The starting design was a minibinder of 86 residues, modelled against the tRNA(fMet)-specific endonuclease VapC from Pseudomonadota. It laid its second and third helices across a largely helical face of the target. The structures and all effects on binding described here were computed by a predictive model, not measured.

Target sequence: MIAMKSLFDTNILIDYLNGYEQAAETLRKYGNSPAISCITWMEVMVGAKKLDKDKENATRIFLDSFEILSVTSDVAECAVVIRHEKKIKLPDAIIWATAQRNGRLLITRNPKDFKDNAGVILPYELSSSKIG

Starting binder sequence: GAREIARRLRAAAKEAGVSEARLREDVRSVFRFFNNDPARIRRFASILASPIEGTSEYVFKFGKILSRLTDEELNELYEAFRELLQ

Here is the predicted structure of the unmutated complex.
Amino acid sequence: MIAMKSLFDTNILIDYLNGYEQAAETLRKYGNSPAISCITWMEVMVGAKKLDKDKENATRIFLDSFEILSVTSDVAECAVVIRHEKKIKLPDAIIWATAQRNGRLLITRNPKDFKDNAGVILPYELSSSKIG
Amino acid sequence: GAREIARRLRAAAKEAGVSEARLREDVRSVFRFFNNDPARIRRFASILASPIEGTSEYVFKFGKILSRLTDEELNELYEAFRELLQ
């Protein structure tokens, strides 16, 4: 039996890029064959476009280290159901659906959307942080 | 030294169809993002060199090469690439 692969939510990647050590630790701990939704790629890159060219480029290099998973029709149908039943924002529903349909653990800091879900890991809180 | 390390990076870029200009920009960007801090650059490089599946061959090799460098080698590499940036 092998450990399940992970899919990282946008907030984990943003925390890492902002220098939070807990996010770096999370990426190392759960980084076996790591993936993100294409939604996460877009959300991170929207933020990176506001930065200088070197920081934007470093962000692209970082994102290229993840498998980027598409919103297939299967994922889209799942996301519609999640959105409808859980009343969460569509981008978050798509990310969750991507993890579910690809058999991956969702790694996220968003506790409001994921009460008692066995497929979700909440690895840390930002009550204290250090650059690392 | 630095010439050998640069040669390995150029070979990895060439194999993946990445231009030398793109490689120089990538080295500069990583060093500038982490303020030339060798420990942070190596940690970043280690993340890039995580499991091969889902990672571009270029990014994997880029990370693997950088993650194994000493502090002195990282500083020498940056100096070598800075000369070529114009």

The binder's second helix made polar contacts with target Asp54 and Asn57, while its third helix placed hydrophobic side chains against target Tyr16, Ile61 and Phe62. Each mutant was built on the best design so far and compared with it.

The first mutation, V59E, replaced a valine in the binder's second strand that rested against target Asp64 and Ser65. Predicted affinity fell sharply, and the model found no reliable placement for the binder. A carboxylate here was probably repelled by Asp64.

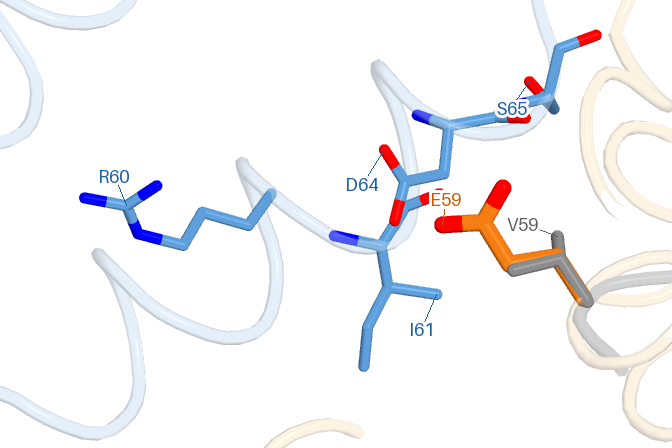
V59E laid onto the earlier pose near target Asp64 and Ser65, with the old side chain gray, the new one orange and target residues blue. Here and below, any dashes link polar atoms that lie close in one sampled model; some don't hold up in repeat predictions, and the text doesn't count them.

F33P changed a second-helix phenylalanine that lay on target Lys55 and Ala58. It was computed to be highly unfavorable, leaving no convincing complex. Proline removes both the aromatic ring and a backbone hydrogen bond donor, so packing and helix may have suffered together.

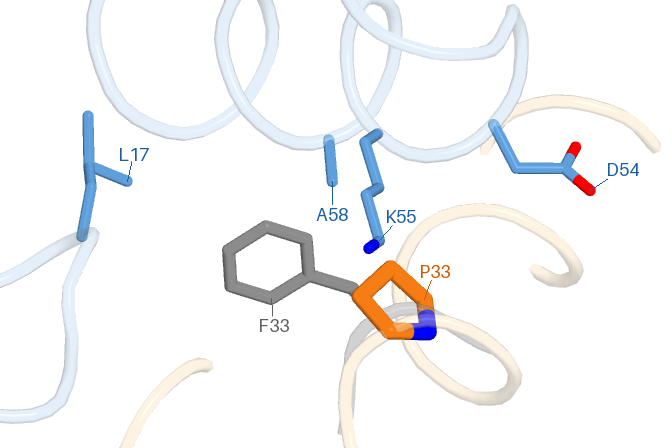
F33P laid onto the earlier pose beside target Lys55 and Ala58.

The next mutant combined F44Q and L48K in the third helix, where Phe44 touched target Tyr16, Ile61 and Phe62, and Leu48 also touched Ile61. It greatly underperformed in silico and could not be docked with confidence. Polar side chains probably suited this hydrophobic patch poorly, though either mutation could have been responsible.

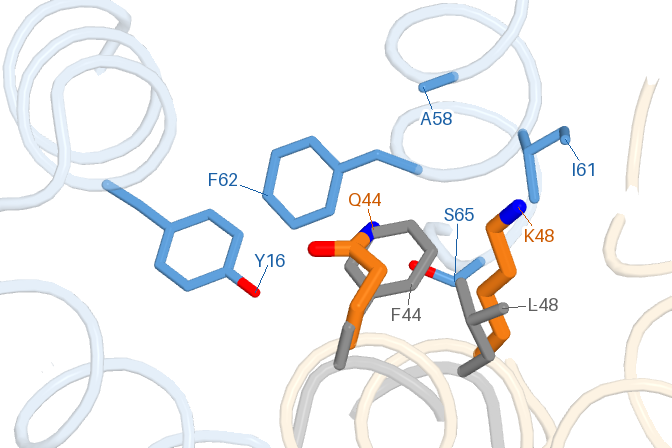
F44Q and L48K laid onto the earlier pose by target Tyr16, Ile61 and Phe62.

S29R and R32Y altered the second helix. Ser29 had hydrogen-bonded to target Asp54 and Asn57, and Arg32 had formed a salt bridge with Asp54. By the model, this mutant was far less likely to bind, and its position was uncertain. Tyrosine cannot keep a salt bridge, and arginine may have been too large for the serine's place.

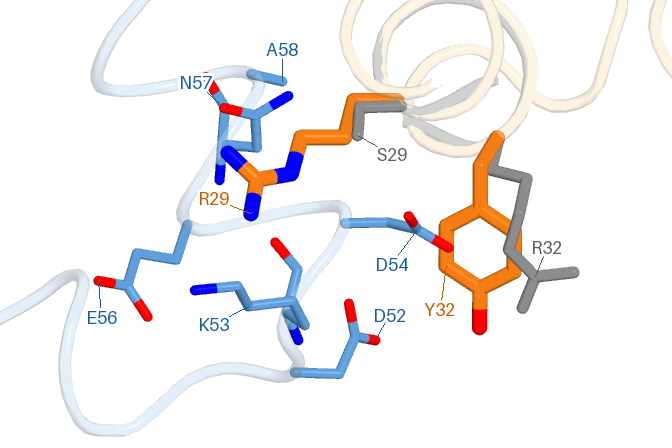
S29R and R32Y laid onto the earlier pose near target Asp54 and Asn57.

S29V replaced the same hydrogen-bonding serine, while F44L replaced the ring facing target Tyr16, Ile61 and Phe62. The pair was predicted to be very harmful, and no dependable pose emerged. Valine lacks the hydroxyl and leucine covers less surface than phenylalanine, so either loss might have mattered.

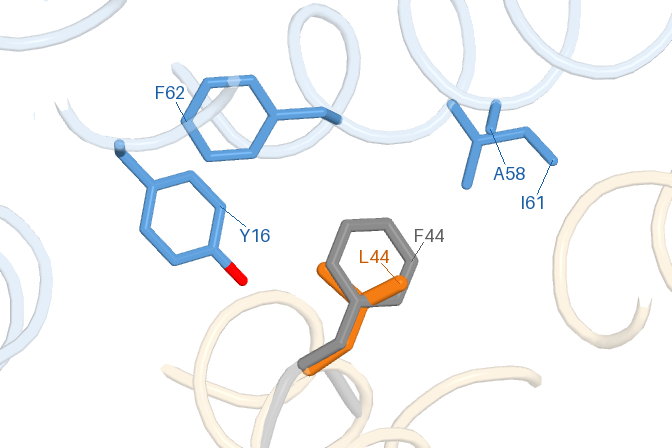
F44L laid onto the earlier pose against target Tyr16, Ile61 and Phe62.

In the first strand, S50H replaced a serine that only grazed target Gly31. Predicted affinity rose, and the mutation was carried forward. The histidine leaned on target Arg28, suggesting that its larger side chain reached surface the serine had missed.

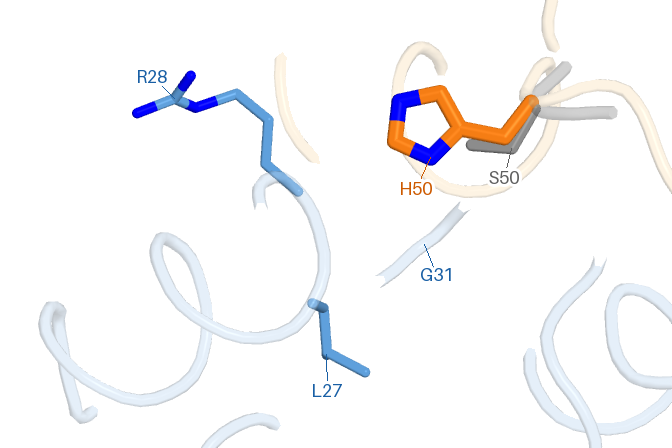
S50H beside target Leu27, Arg28 and Gly31.

F33Q and I47V came next. Phe33 now contacted target Leu17 as well as Lys55 and Ala58, and Ile47, in the third helix, touched target Tyr16. The mutant underperformed the best design so far in silico. Gln33 kept Lys55 and Ala58 but lost Leu17, while Val47 met target Tyr16, Leu27 and Phe62. Losing the aromatic ring may have outweighed the valine's added contacts, but the two effects were not separated.

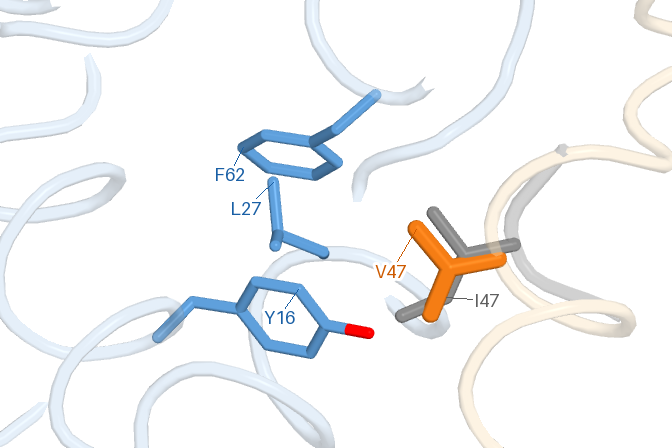
I47V among target Tyr16, Leu27 and Phe62.

I47M changed the same isoleucine on target Tyr16, together with T55Q at a loop residue that skimmed target Asp64 and Ser65. The combination was computed to be unfavorable. Gln55 stayed peripheral, and Met47 traded Tyr16 for target Leu27 and Phe62. Binder Phe44 also lost Tyr16, and binder Val59 lost Ser65, so poorer coverage of the tyrosine was one plausible cause.

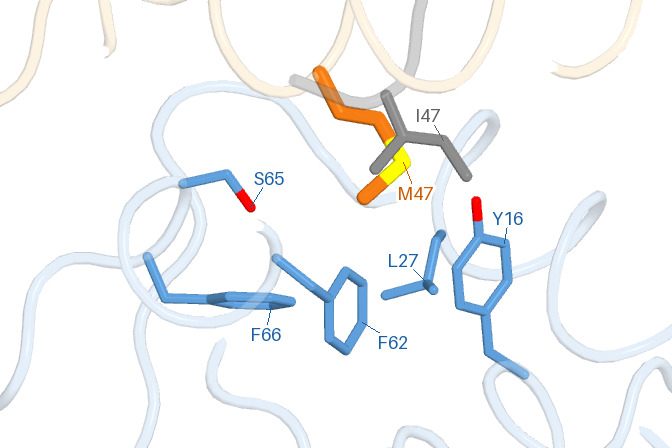
I47M with target Tyr16, Leu27 and Phe62.

L48F put an aromatic ring in place of the leucine touching target Ile61. Predicted affinity dropped steeply, with no trustworthy pose. The ring may have been too bulky or rigid for this site.

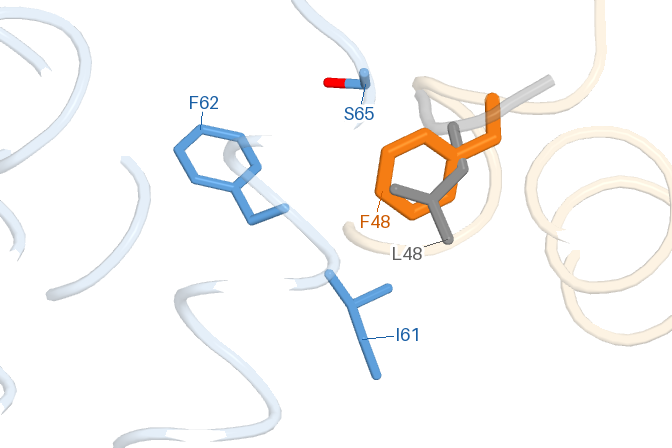
L48F near target Ile61, Phe62 and Ser65.

L48A instead trimmed that leucine to a methyl group. This mutant was also much less likely to bind, by the model, which could not place it reliably. Taken with L48F, the result suggested that the site needed leucine's size and shape as well as its hydrophobicity.

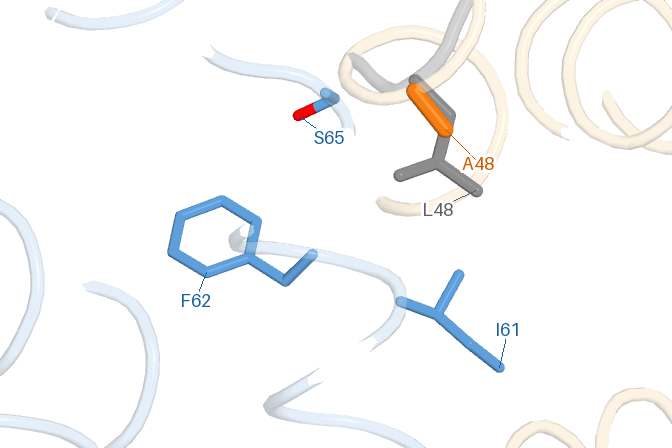
L48A laid onto the earlier pose near target Ile61, Phe62 and Ser65.

D26F was paired with I52L. In the second helix, Asp26 hydrogen-bonded to target Asn57 and touched Ile61, while the loop residue Ile52 rested on target Pro34 and Ser65. The mutant underperformed badly in silico and had no well-defined placement. The loss of the aspartate's hydrogen bond was a possible reason, as was the altered branching in the loop.

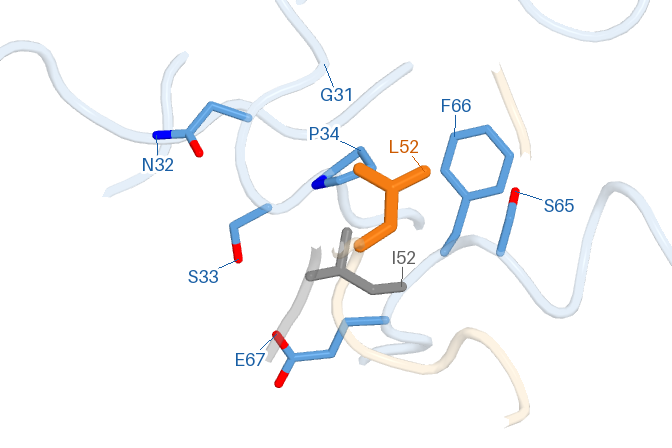
I52L laid onto the earlier pose by target Pro34 and Ser65.

R43E reversed the charge of a third-helix arginine that, at this stage, formed a salt bridge with target Glu21. Predicted affinity rose greatly, making this the best design so far. Glu43 formed a salt bridge with target Arg28, and binder His50 gained a hydrogen bond to the backbone of target Gly31. In the starting design, the two arginines had sat close together. Pairing with Arg28 apparently more than paid for placing a negative charge near Glu21.

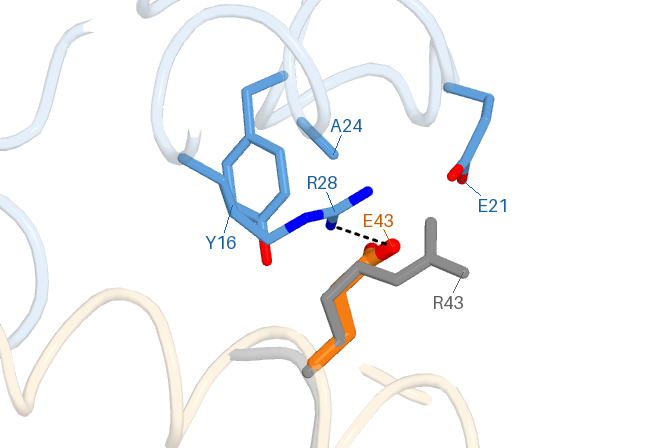
R43E with target Glu21, Ala24 and Arg28.

H50S restored the original serine where histidine had bonded to the backbone of target Gly31 and touched Gly31 and Pro34. It came with I65V, at a third-strand position without lasting target contact. This mutant outperformed its parent in silico, and both mutations were kept. Ser50 retained the hydrogen bond without the packing. Histidine's bulk may have become dispensable once Glu43 engaged target Arg28, but the contacts did not explain the gain or show which mutation supplied it.

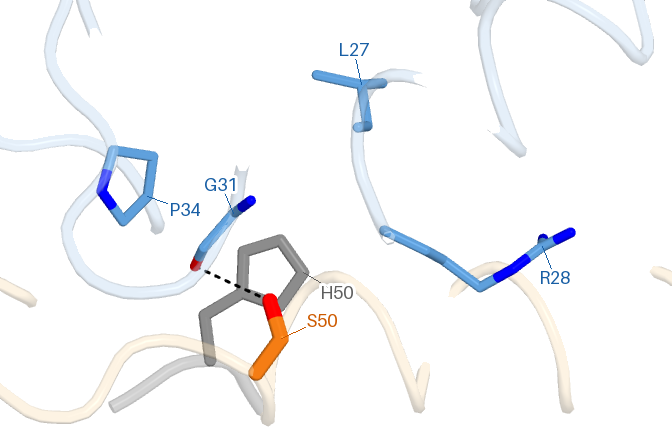
H50S near target Arg28, Gly31 and Pro34.

S56N changed a loop serine that brushed target Asp64, and L66A shortened a third-strand leucine with no persistent target contact. Together they were predicted to be helpful and were carried forward. Neither new residue held onto the target, but binder Ser50 gained a hydrogen bond to the backbone of target Ser33, and binder Pro51 and Lys61 met target Asn32 and Ser65, respectively. Meanwhile, binder Arg28 lost its salt bridge to target Asp54, and binder Ser29 and Leu48 left target Ala58 and Ile61. Any benefit was probably indirect, through a shift in how the binder sat.

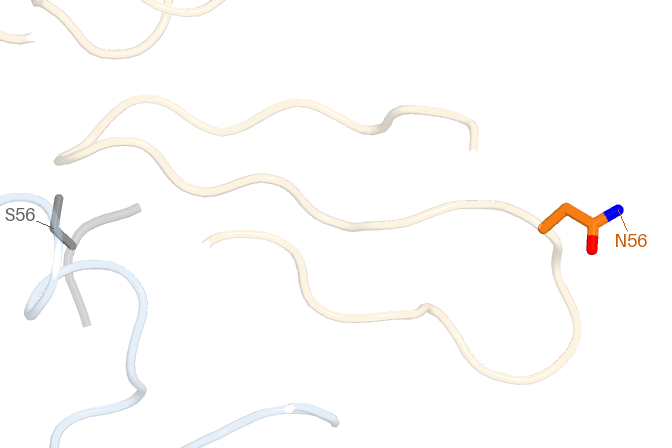
S56N, with the old binder laid onto the new pose and no target residue close enough to draw.

D71E and R82K exchanged fourth-helix residues that made no steady contact with the target. Predicted affinity was essentially unchanged, and the mutations were not kept. Both preserved charge and stayed off the interface, which probably explained their neutrality.

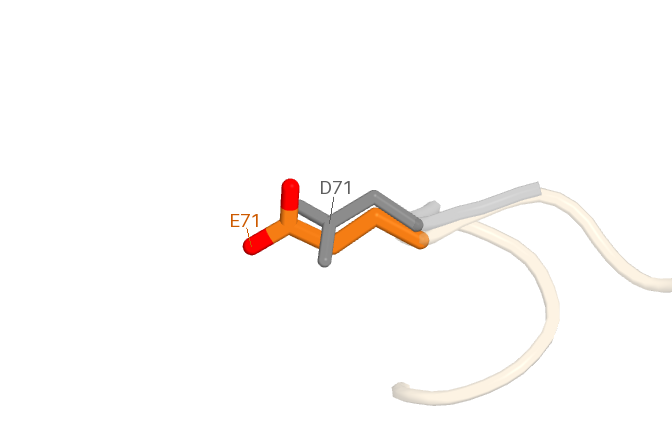
D71E, with no target residue close enough to draw.

In the third helix, S46Q replaced a serine that scarcely reached target Arg28, and I47M replaced the isoleucine now lying on target Tyr16, Ala24 and Leu27. The pair was computed to be strongly unfavorable. Gln46 found no stable partner, although Met47 kept the isoleucine's contacts and added target Arg28. Other contacts appeared too, but binder Glu43 lost target Ala24, and binder Ser50 lost its hydrogen bonds to the target backbone. Those bonds may have been worth more than the added contacts.

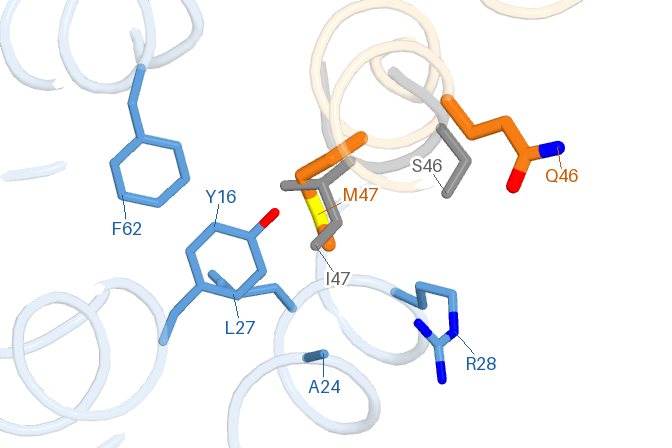
S46Q and I47M beside target Tyr16, Ala24, Leu27 and Arg28.

F33I substituted a branched aliphatic side chain for the ring on target Leu17, Lys55 and Ala58. The model judged binding far less likely and gave no credible pose. Isoleucine probably could not match the ring's reach and flat surface.

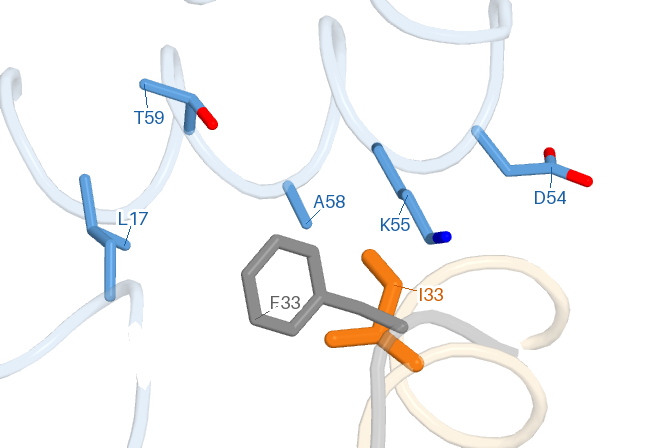
F33I laid onto the earlier pose by target Leu17, Lys55 and Ala58.

F33Y added a hydroxyl to the same ring. It was predicted to be harmless but no real improvement, so phenylalanine stayed. Tyr33 preserved the packing and added a hydrogen bond to the backbone of target Leu17, which perhaps only repaid the cost of removing water from the hydroxyl.

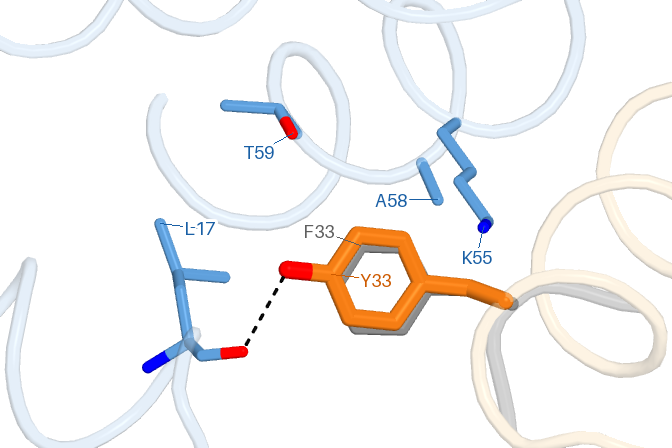
F33Y with target Leu17, Lys55 and Ala58.

The best design overall carried R43E, S56N, I65V and L66A, with position 50 back at serine. It far outperformed the starting design in silico, and its interface was predicted with confidence.

Final binder sequence: GAREIARRLRAAAKEAGVSEARLREDVRSVFRFFNNDPARIREFASILASPIEGTNEYVFKFGKVASRLTDEELNELYEAFRELLQ

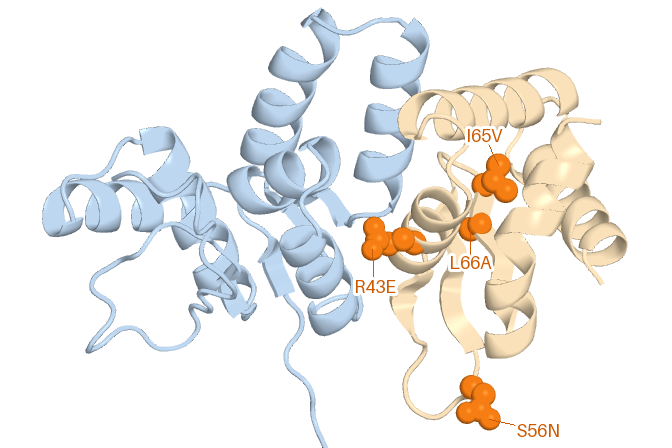
The final complex, with the target pale blue, the binder pale orange and side chains that differ from the start as orange spheres.

Against this target, the predictions favored a closely fitted hydrophobic center: binder Phe44, Ile47 and Leu48 over the patch around target Tyr16, Ile61 and Phe62, and phenylalanine or tyrosine at binder position 33 against target Leu17, Lys55 and Ala58. Around it, they favored binder Asp26, Ser29 and Arg32 as polar partners for target Asp54 and Asn57, an acidic residue at position 43 facing target Arg28, and a hydrogen bond donor at position 50 for the target loop around Gly31. They argued against a non-aromatic residue at binder position 33, a bulkier or much smaller one at 48, polar replacements in the hydrophobic center, and a negative charge at 59 beside target Asp64.